The target is an HD domain-containing protein: MTTNPHPHENLDLKPVLEAVLKDYELPLTGDHGIIHWARVLENGLLVGRHAGANLRVVSLFAVLHDSQRINECSDPAHGPRAALFAEGLQGQVFQLDAGELELLKTACRGHTHEKHHPDVTIQTCWDADRLDLGRVGITPHPNYLNTSHAKLKETILWADGRASMRFIPELIQKNWGIDVRRIRG

The starting binder is a nanobody, numbered sequentially along its chain: EVQLVESGGGLVQPGGSLRLSCAASGFTFSSYVMSWVRQAPGKGLEWIGRIFTDGGTRYNPSLESLVTISRDNSKNTLYLQMNSLRAEDTATYYCARMDLGPGGIPNFMGYWGQGTTVTVSS

The predicted pose of the binder on its target:
């Protein structure tokens, strides 16, 4: 009798993506688009397993945190908009308990302006996002990271290399059914 | 004091070309990611592109064929070359320095200049 070795990895994000993309107005493969969300997901699963984070929250954060951006430049309110959007999907597209929903909303709301947080799940969410800064020319620095695993030099080099080289995670096509190479032409 | 001064704007005919400059002072120019942004009359800000410290560039896909961003770190100057200009390119053009916000997340318009106006008109 085999057990499911990856129960958190079985969370189906496809309905969440469908809800996000219904009204998404920015280029899908822009600096804050689906390739970024996929790298944040992979960063978050790596870091979160080591930190003991709630991987359902981490996974939802990856897809939702930038989903409500209205531009690629300055958009200081996109975190709060993502938190409101996430609340609107609760019970419709995904089901979290009240504590998990509050973690997700707090992670989204603060991800751009708060440096640190005491909660390991929120720490993991922000680390996952900040580890992808190489996509916009910033090498992640341990002073802006929270968890011990994210601060490791090898973790930073791995994530920065992927972000800087614009690595496209296979999960976008395999799990989400999206071929981003055809979208960019 | 950080200063960014755009220049090179003016009146140009459709189909023409124009090169804008941004003179930077008060900071180590070579250490910063820089951006060009524009605002057409009555419209919101539109991102044009950014240039990284190593000279690599990333552009707004809708403008990529029309613009080229370059930098000269020895002169502390950022450039925007625009070609095949159309009336819709009429705007105030700003250069901007990226800064890190309190959470370490980039603000691509941490400092920005007063802008230079480009008018494309026949």
């Amino acid at each position: 009798m085999t057990t499911n070795p990856h129960p958190h990895e079985n969370l189906d994000l496809k309905p969440v993506l469908e809800a996000v993309l219904k009204d998404y107005e920015l280029p899908l493969t822009g600096d804050h688009g689906i390739i970024h969300w996929a790298r944040v997901l992979e960063n978050g699963l790596l870091v979160g397993r080591h930190a003991g984070a709630n991987l359902r929250v981490v996974s939802l954060f990856a897809v939702l945190h930038d989903s409500q951006r209205i531009n690629e430049c300055s958009d200081p309110a996109h975190g709060p908009r993502a938190a409101l959007f996430a609340e609107g999907l609760q019970g419709q597209v995904f089901q979290l308990d009240a504590g998990e929903l509050e973690l997700l909303k707090t992670a989204c709301r603060g991800h751009t302006h708060e440096k640190h947080h005491p909660d390991v799940t929120i720490q993991t969410c922000w680390d996952a996002d900040r580890l992808d800064l190489g996509r916009v020319g910033i090498t992640p620095h341990p002073n802006y990271l929270n968890t011990s695993h994210a601060k490791l030099k090898e973790t930073i080099l791995w994530a920065d290399g992927r972000a800087s080289m614009r690595f496209i995670p296979e999960l976008i096509q395999k799990n989400w059914g999206i071929d981003v190479r055809r979208i960019r032409g | 004091e950080v200063q960014l001064v755009e220049s090179g704007g003016g009146l140009v005919q459709p189909g023409g070309s124009l090169r804008l400059s941004c003179a930077a002072s008060g900071f180590t120019f070579s250490s910063y990611v820089m951006s060009w942004v524009r605002q057409a009359p009555g419209k919101g800000l539109e991102w044009i592109g950014r240039i990284f410290t190593d000279g690599g560039t990333r552009y707004n896909p809708s403008l990529e064929s029309l613009v080229t961003i370059s930098r000269d770190n020895s002169k502390n100057t950022l450039y925007l070359q625009m070609n095949s200009l159309r009336a819709e390119d009429t705007a105030t053009y700003y250069c901007a320095r990226m800064d890190l916000g309190p959470g370490g997340i980039p603000n691509f318009m941490g400092y920005w200049g007063q802008g230079t106006t480009v008018t494309v008109s026949s």

All structures and outcomes here are computed rather than measured, with each change judged from a predicted interface.

The first trial changes phenylalanine 108 to proline in the binder's CDR3 loop, where the ring rests against target Val136. Predicted binding trails that of the starting design, which remains the current lead. The variant cannot be placed reliably on the target, so there are no new contacts to read. Proline restricts the backbone and may distort the loop.

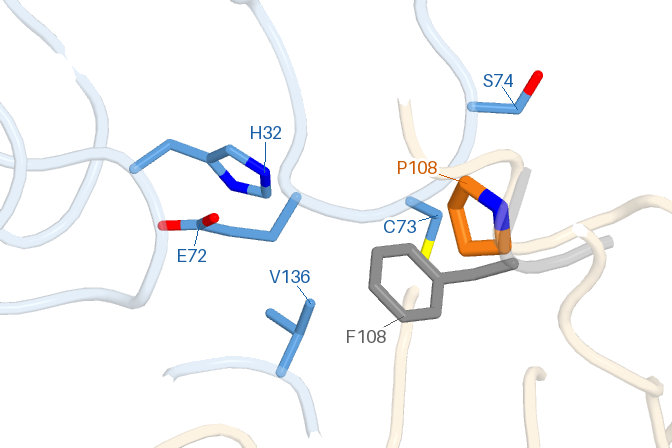
Phenylalanine 108 to proline is overlaid on the earlier pose, with the old side chain gray, the new one orange, and target residues including Cys73 and Val136 blue. These views use one predicted model apiece and draw its polar contacts as dashes; the text follows the consensus of the predictions, so the two can differ.

Next comes arginine 50 to leucine in CDR2, where the arginine forms a salt bridge with target Asp31. The predicted effect on binding is unfavorable, so arginine stays. No dependable pose emerges, plausibly because leucine has no charge to offer the aspartate.

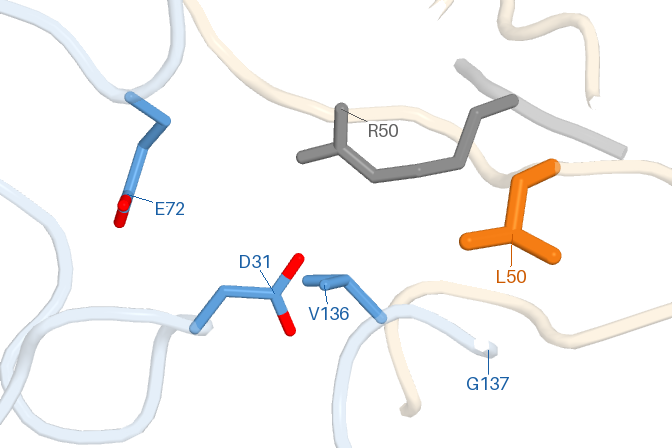
Arginine 50 to leucine is shown with target Asp31, Glu72, Val136 and Gly137.

Also in CDR2, phenylalanine 52 to proline replaces a ring lying against target Val136 and Gly137. Once proline is in the sequence, affinity is expected to be lower, and the current lead stands. The variant's placement is uncertain. Lost packing, a strained backbone or both could be responsible.

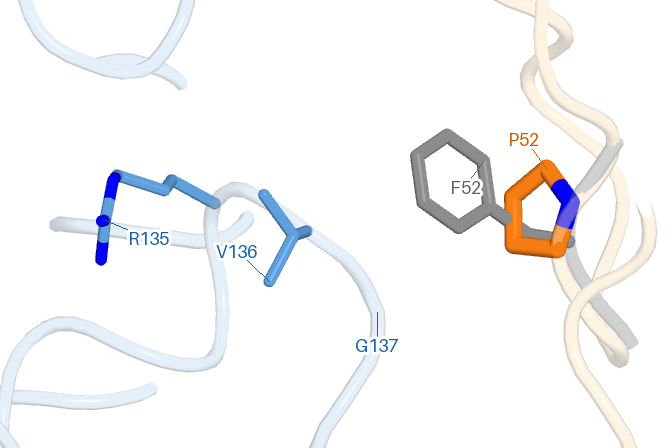
Phenylalanine 52 to proline is overlaid on the earlier pose beside target Arg135, Val136 and Gly137.

Glycine 104 to valine alters a CDR3 residue that only grazes target Leu133 and Tyr144. If tested, it is predicted to come out behind the current lead, so it is dropped. The modelled complex is unreliable, but a branched side chain may fit poorly where the loop uses glycine's flexibility.

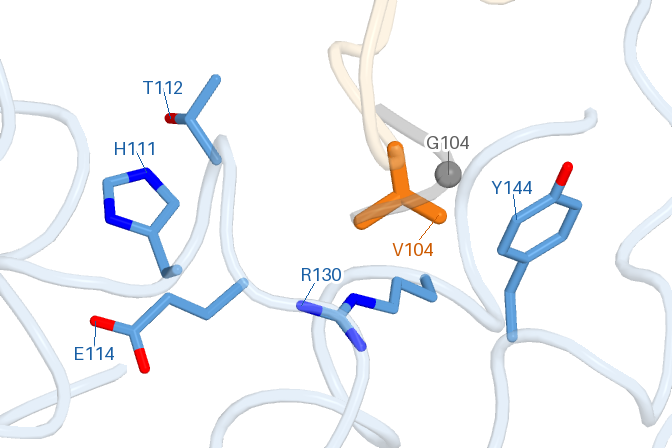
Glycine 104 to valine appears with target Thr112, Arg130 and Tyr144.

Phenylalanine 108 to glutamate revisits the CDR3 ring that touches target Val136. Predicted binding surpasses that of the current lead, and this variant takes its place. Glu108 sits against target Cys73, while binder Met98 and Pro106 pick up Val136 and Pro106 lets go of target Ile138. No new salt bridge appears, so the benefit may come from repacking of the loop. The ring seems dispensable, which suggests that proline's earlier problem lies in its backbone.

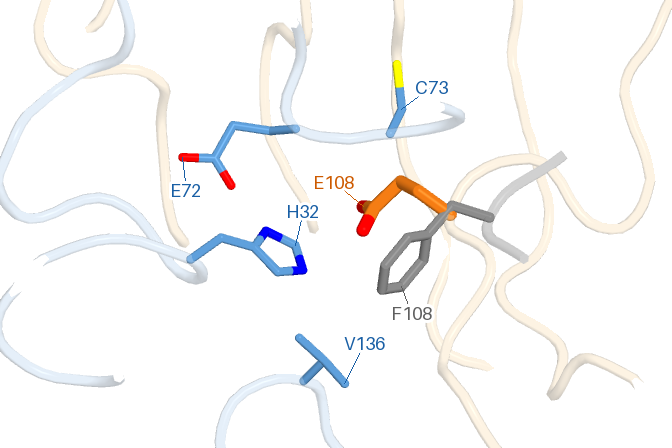
Phenylalanine 108 to glutamate is shown with target His32, Glu72, Cys73 and Val136.

With Glu108 carried forward, the next trial changes glycine 104 to lysine, at the CDR3 position that brushes target Leu133 and Tyr144. The computed effect is strongly unfavorable, and glycine stays. Again no trustworthy pose results. Since a branched hydrophobic residue and a long charged one both do worse, this spot probably has little tolerance for a side chain.

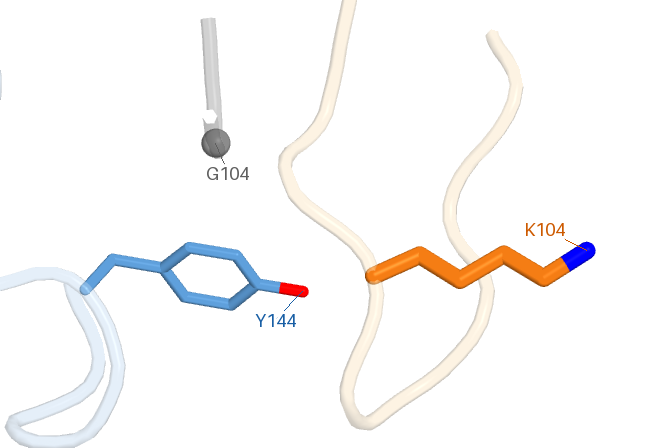
Glycine 104 to lysine is overlaid on the earlier pose near target Tyr144.

Phenylalanine 52 to tyrosine adds a hydroxyl to the CDR2 ring, which now touches target Val136, Gly137 and Arg166. With tyrosine in place, predicted affinity is far lower, and the replacement is discarded. Without a reliable pose, contacts cannot explain so large a drop. Perhaps the hydroxyl lacks room or a hydrogen-bonding partner.

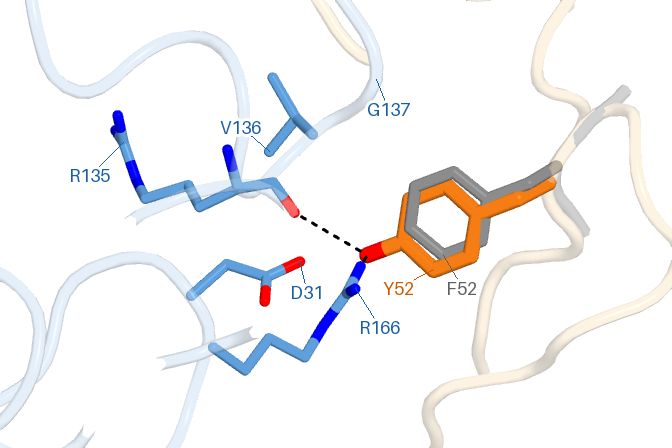
Phenylalanine 52 to tyrosine appears with target Val136, Gly137 and Arg166.

Arginine 50 to glutamate reverses the charge of the CDR2 residue that pairs with target Asp31 and now also leans on Val136. In a test, it is expected to fall far behind the current lead, which is retained. The binder finds no convincing placement, and repulsion from Asp31 is a likely cause. Together with the leucine result, this argues for a positive charge here.

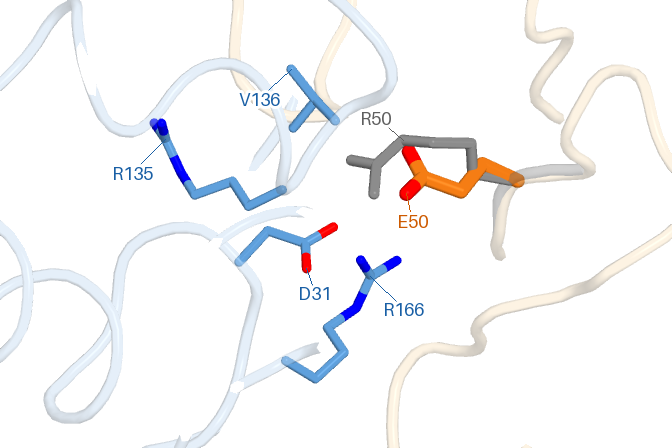
Arginine 50 to glutamate is overlaid on the earlier pose near target Asp31 and Val136.

Asparagine 107 to threonine changes a CDR3 residue in faint contact with target Cys73 and Ser74. Modelled binding falls short of the current lead's, so asparagine stays. Thr107 makes no consistent contact, and the binder shifts. Its Pro106 regains target Ile138, but its Gly103 backbone loses a hydrogen bond to target Arg130. A residue with little direct contact may still matter by shaping its loop.

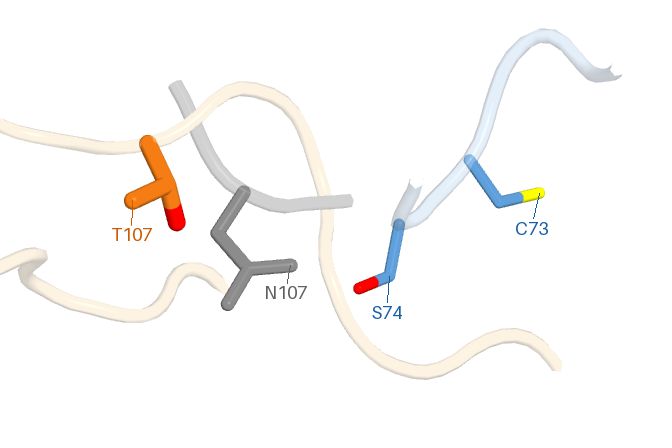
Asparagine 107 to threonine is shown beside target Cys73 and Ser74.

Glycine 101 to threonine adds a side chain at a CDR3 position with no lasting target contact. The predicted effect is favorable, and the variant becomes the current lead. Thr101 hydrogen-bonds to the backbone of target Thr112, as does the backbone of binder Gly103. Binder Leu45 and Pro106 also gain packing against target Asn71 and Ile138, respectively. Threonine probably helps fasten the loop to the helix carrying Thr112.

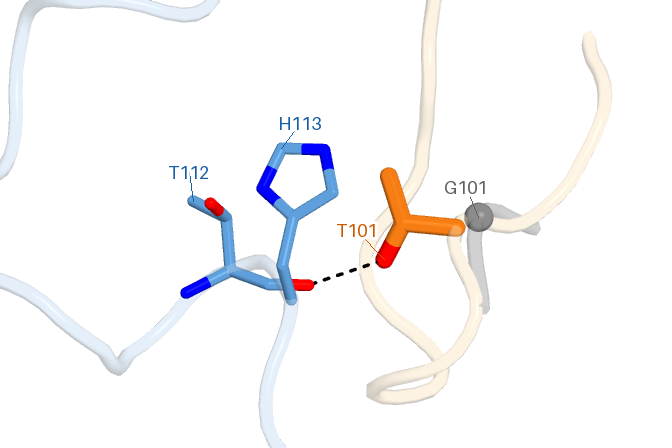
Glycine 101 to threonine appears with target Thr112 and His113.

Glycine 103 to arginine replaces the CDR3 residue whose backbone hydrogen-bonds to target Arg130 and to the backbone of Thr112. Once arginine is present, affinity is predicted to be much lower, so glycine is kept. No pose can be trusted. A bulky cation could disturb those close backbone bonds and repel Arg130.

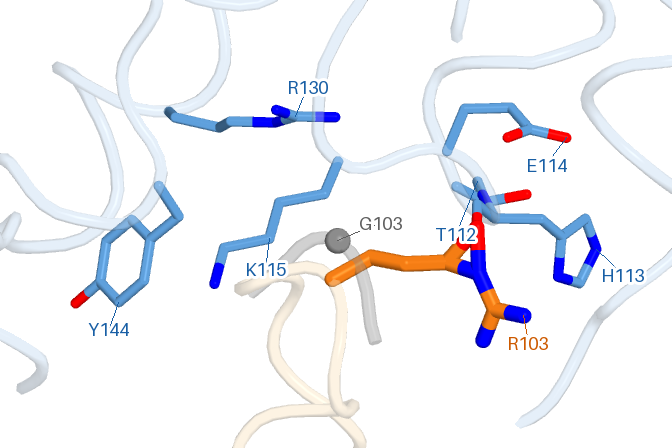
Glycine 103 to arginine is shown with target Thr112, Glu114 and Arg130.

Proline 106 to glycine removes a CDR3 ring nestled against target Leu133, Val136 and Ile138. If tested, it is expected to finish behind the current lead, and proline stays. Gly106 only skims target Cys73, and the pose moves. Binder Met98 gains Cys73 and binder Pro102 reaches target Glu114 and Lys115, but binder Leu45, Arg50 and Arg58 lose their packing against target Asn71, Val136 and Arg166, respectively. Proline likely supplies both hydrophobic surface and stiffness.

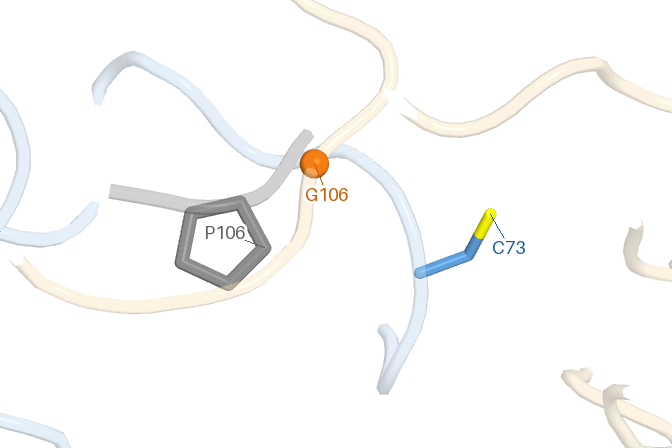
Proline 106 to glycine is shown near target Cys73, with the old binder overlaid on the new pose.

Isoleucine 105 to serine puts a small polar residue where CDR3 presses against target Thr112 and Arg130. Predicted binding far surpasses that of the current lead, and serine is carried forward. Ser105 still touches Thr112 and hydrogen-bonds to the backbone of target His111, while binder Leu100 gains packing against target Leu133 and Tyr144. Binder Pro106 loses target Ile138, and Glu108 loses a backbone hydrogen bond with target Cys73. The smaller side chain may satisfy a polar backbone group while letting Leu100 settle in.

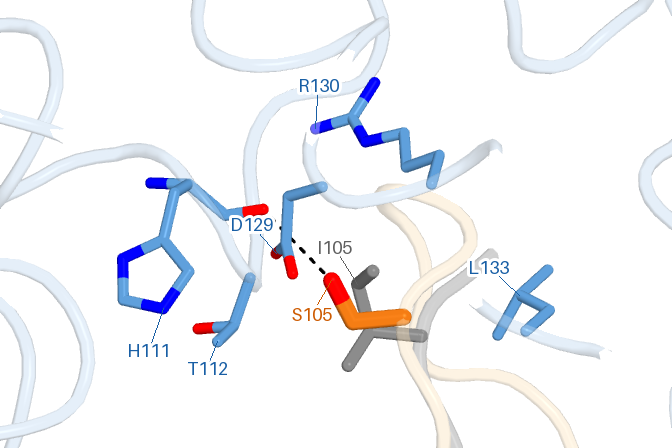
Isoleucine 105 to serine appears with target His111, Thr112, Arg130 and Leu133.

In CDR1, valine 33 to leucine lengthens a side chain that rests on target Gly137. The computed effect on binding is unfavorable, so valine remains. Leu33 keeps Gly137 and reaches target Ile138, but binder Leu100 loses target Leu133. The extra bulk may buy one contact at the cost of a more useful one.

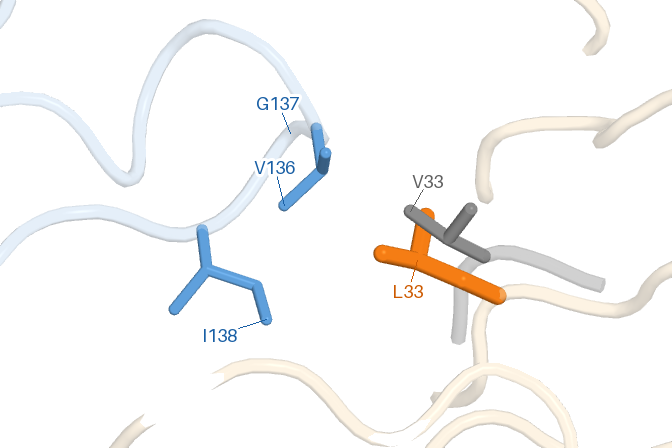
Valine 33 to leucine is shown with target Val136, Gly137 and Ile138.

Phenylalanine 52 to tryptophan enlarges the CDR2 ring lying on target Val136 and Gly137. With this replacement, affinity is expected to be lower than the current lead's, and phenylalanine stays. Trp52 keeps both contacts and hydrogen-bonds to the Val136 backbone, while binder Pro102 gains target His113, so the contacts do not explain the decline. With proline and tyrosine also worse, the site seems to suit phenylalanine's size and nonpolar ring.

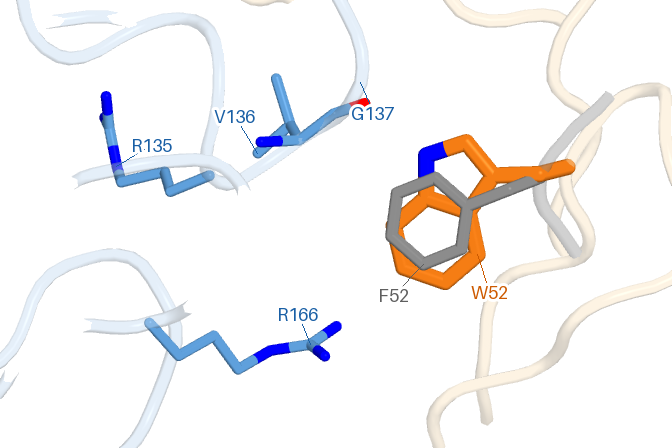
Phenylalanine 52 to tryptophan appears with target Arg135, Val136, Gly137 and Arg166.

The best design overall combines glycine 101 to threonine, isoleucine 105 to serine and phenylalanine 108 to glutamate. Its interface is modelled with confidence, and it is predicted to bind far better than the start.

Its sequence is: EVQLVESGGGLVQPGGSLRLSCAASGFTFSSYVMSWVRQAPGKGLEWIGRIFTDGGTRYNPSLESLVTISRDNSKNTLYLQMNSLRAEDTATYYCARMDLTPGGSPNEMGYWGQGTTVTVSS

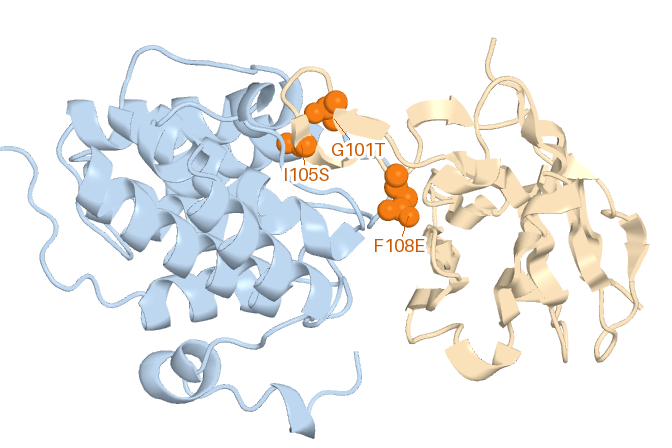
The whole final complex shows the target in pale blue and the binder in pale orange, with side chains that differ from the start as orange spheres.

Against this target, the predictions favor a CDR3 that meets the backbone of target His111 and Thr112 with small hydroxyl side chains, Ser105 and Thr101. They favor glycine at binder positions 103 and 104 and asparagine at 107, probably to preserve the loop's shape. The target's nonpolar patch, comprising Leu133, Val136, Gly137, Ile138 and Tyr144, is covered by the binder's hydrophobic Val33, Phe52, Met98, Leu100 and Pro106. Target Asp31 pairs with binder Arg50 and with the untested Arg58. Target Cys73 is surrounded by the binder's framework Val37, Leu45 and Trp47, along with Met109 and position 108, where glutamate is preferred to phenylalanine.

The predictions disfavor removing or reversing the charge at binder position 50, enlarging Val33, or exchanging Phe52 even for another aromatic tried here. They also weigh against changes likely to reshape CDR3: side chains at 103 or 104, glycine at 106, threonine at 107 and proline at 108.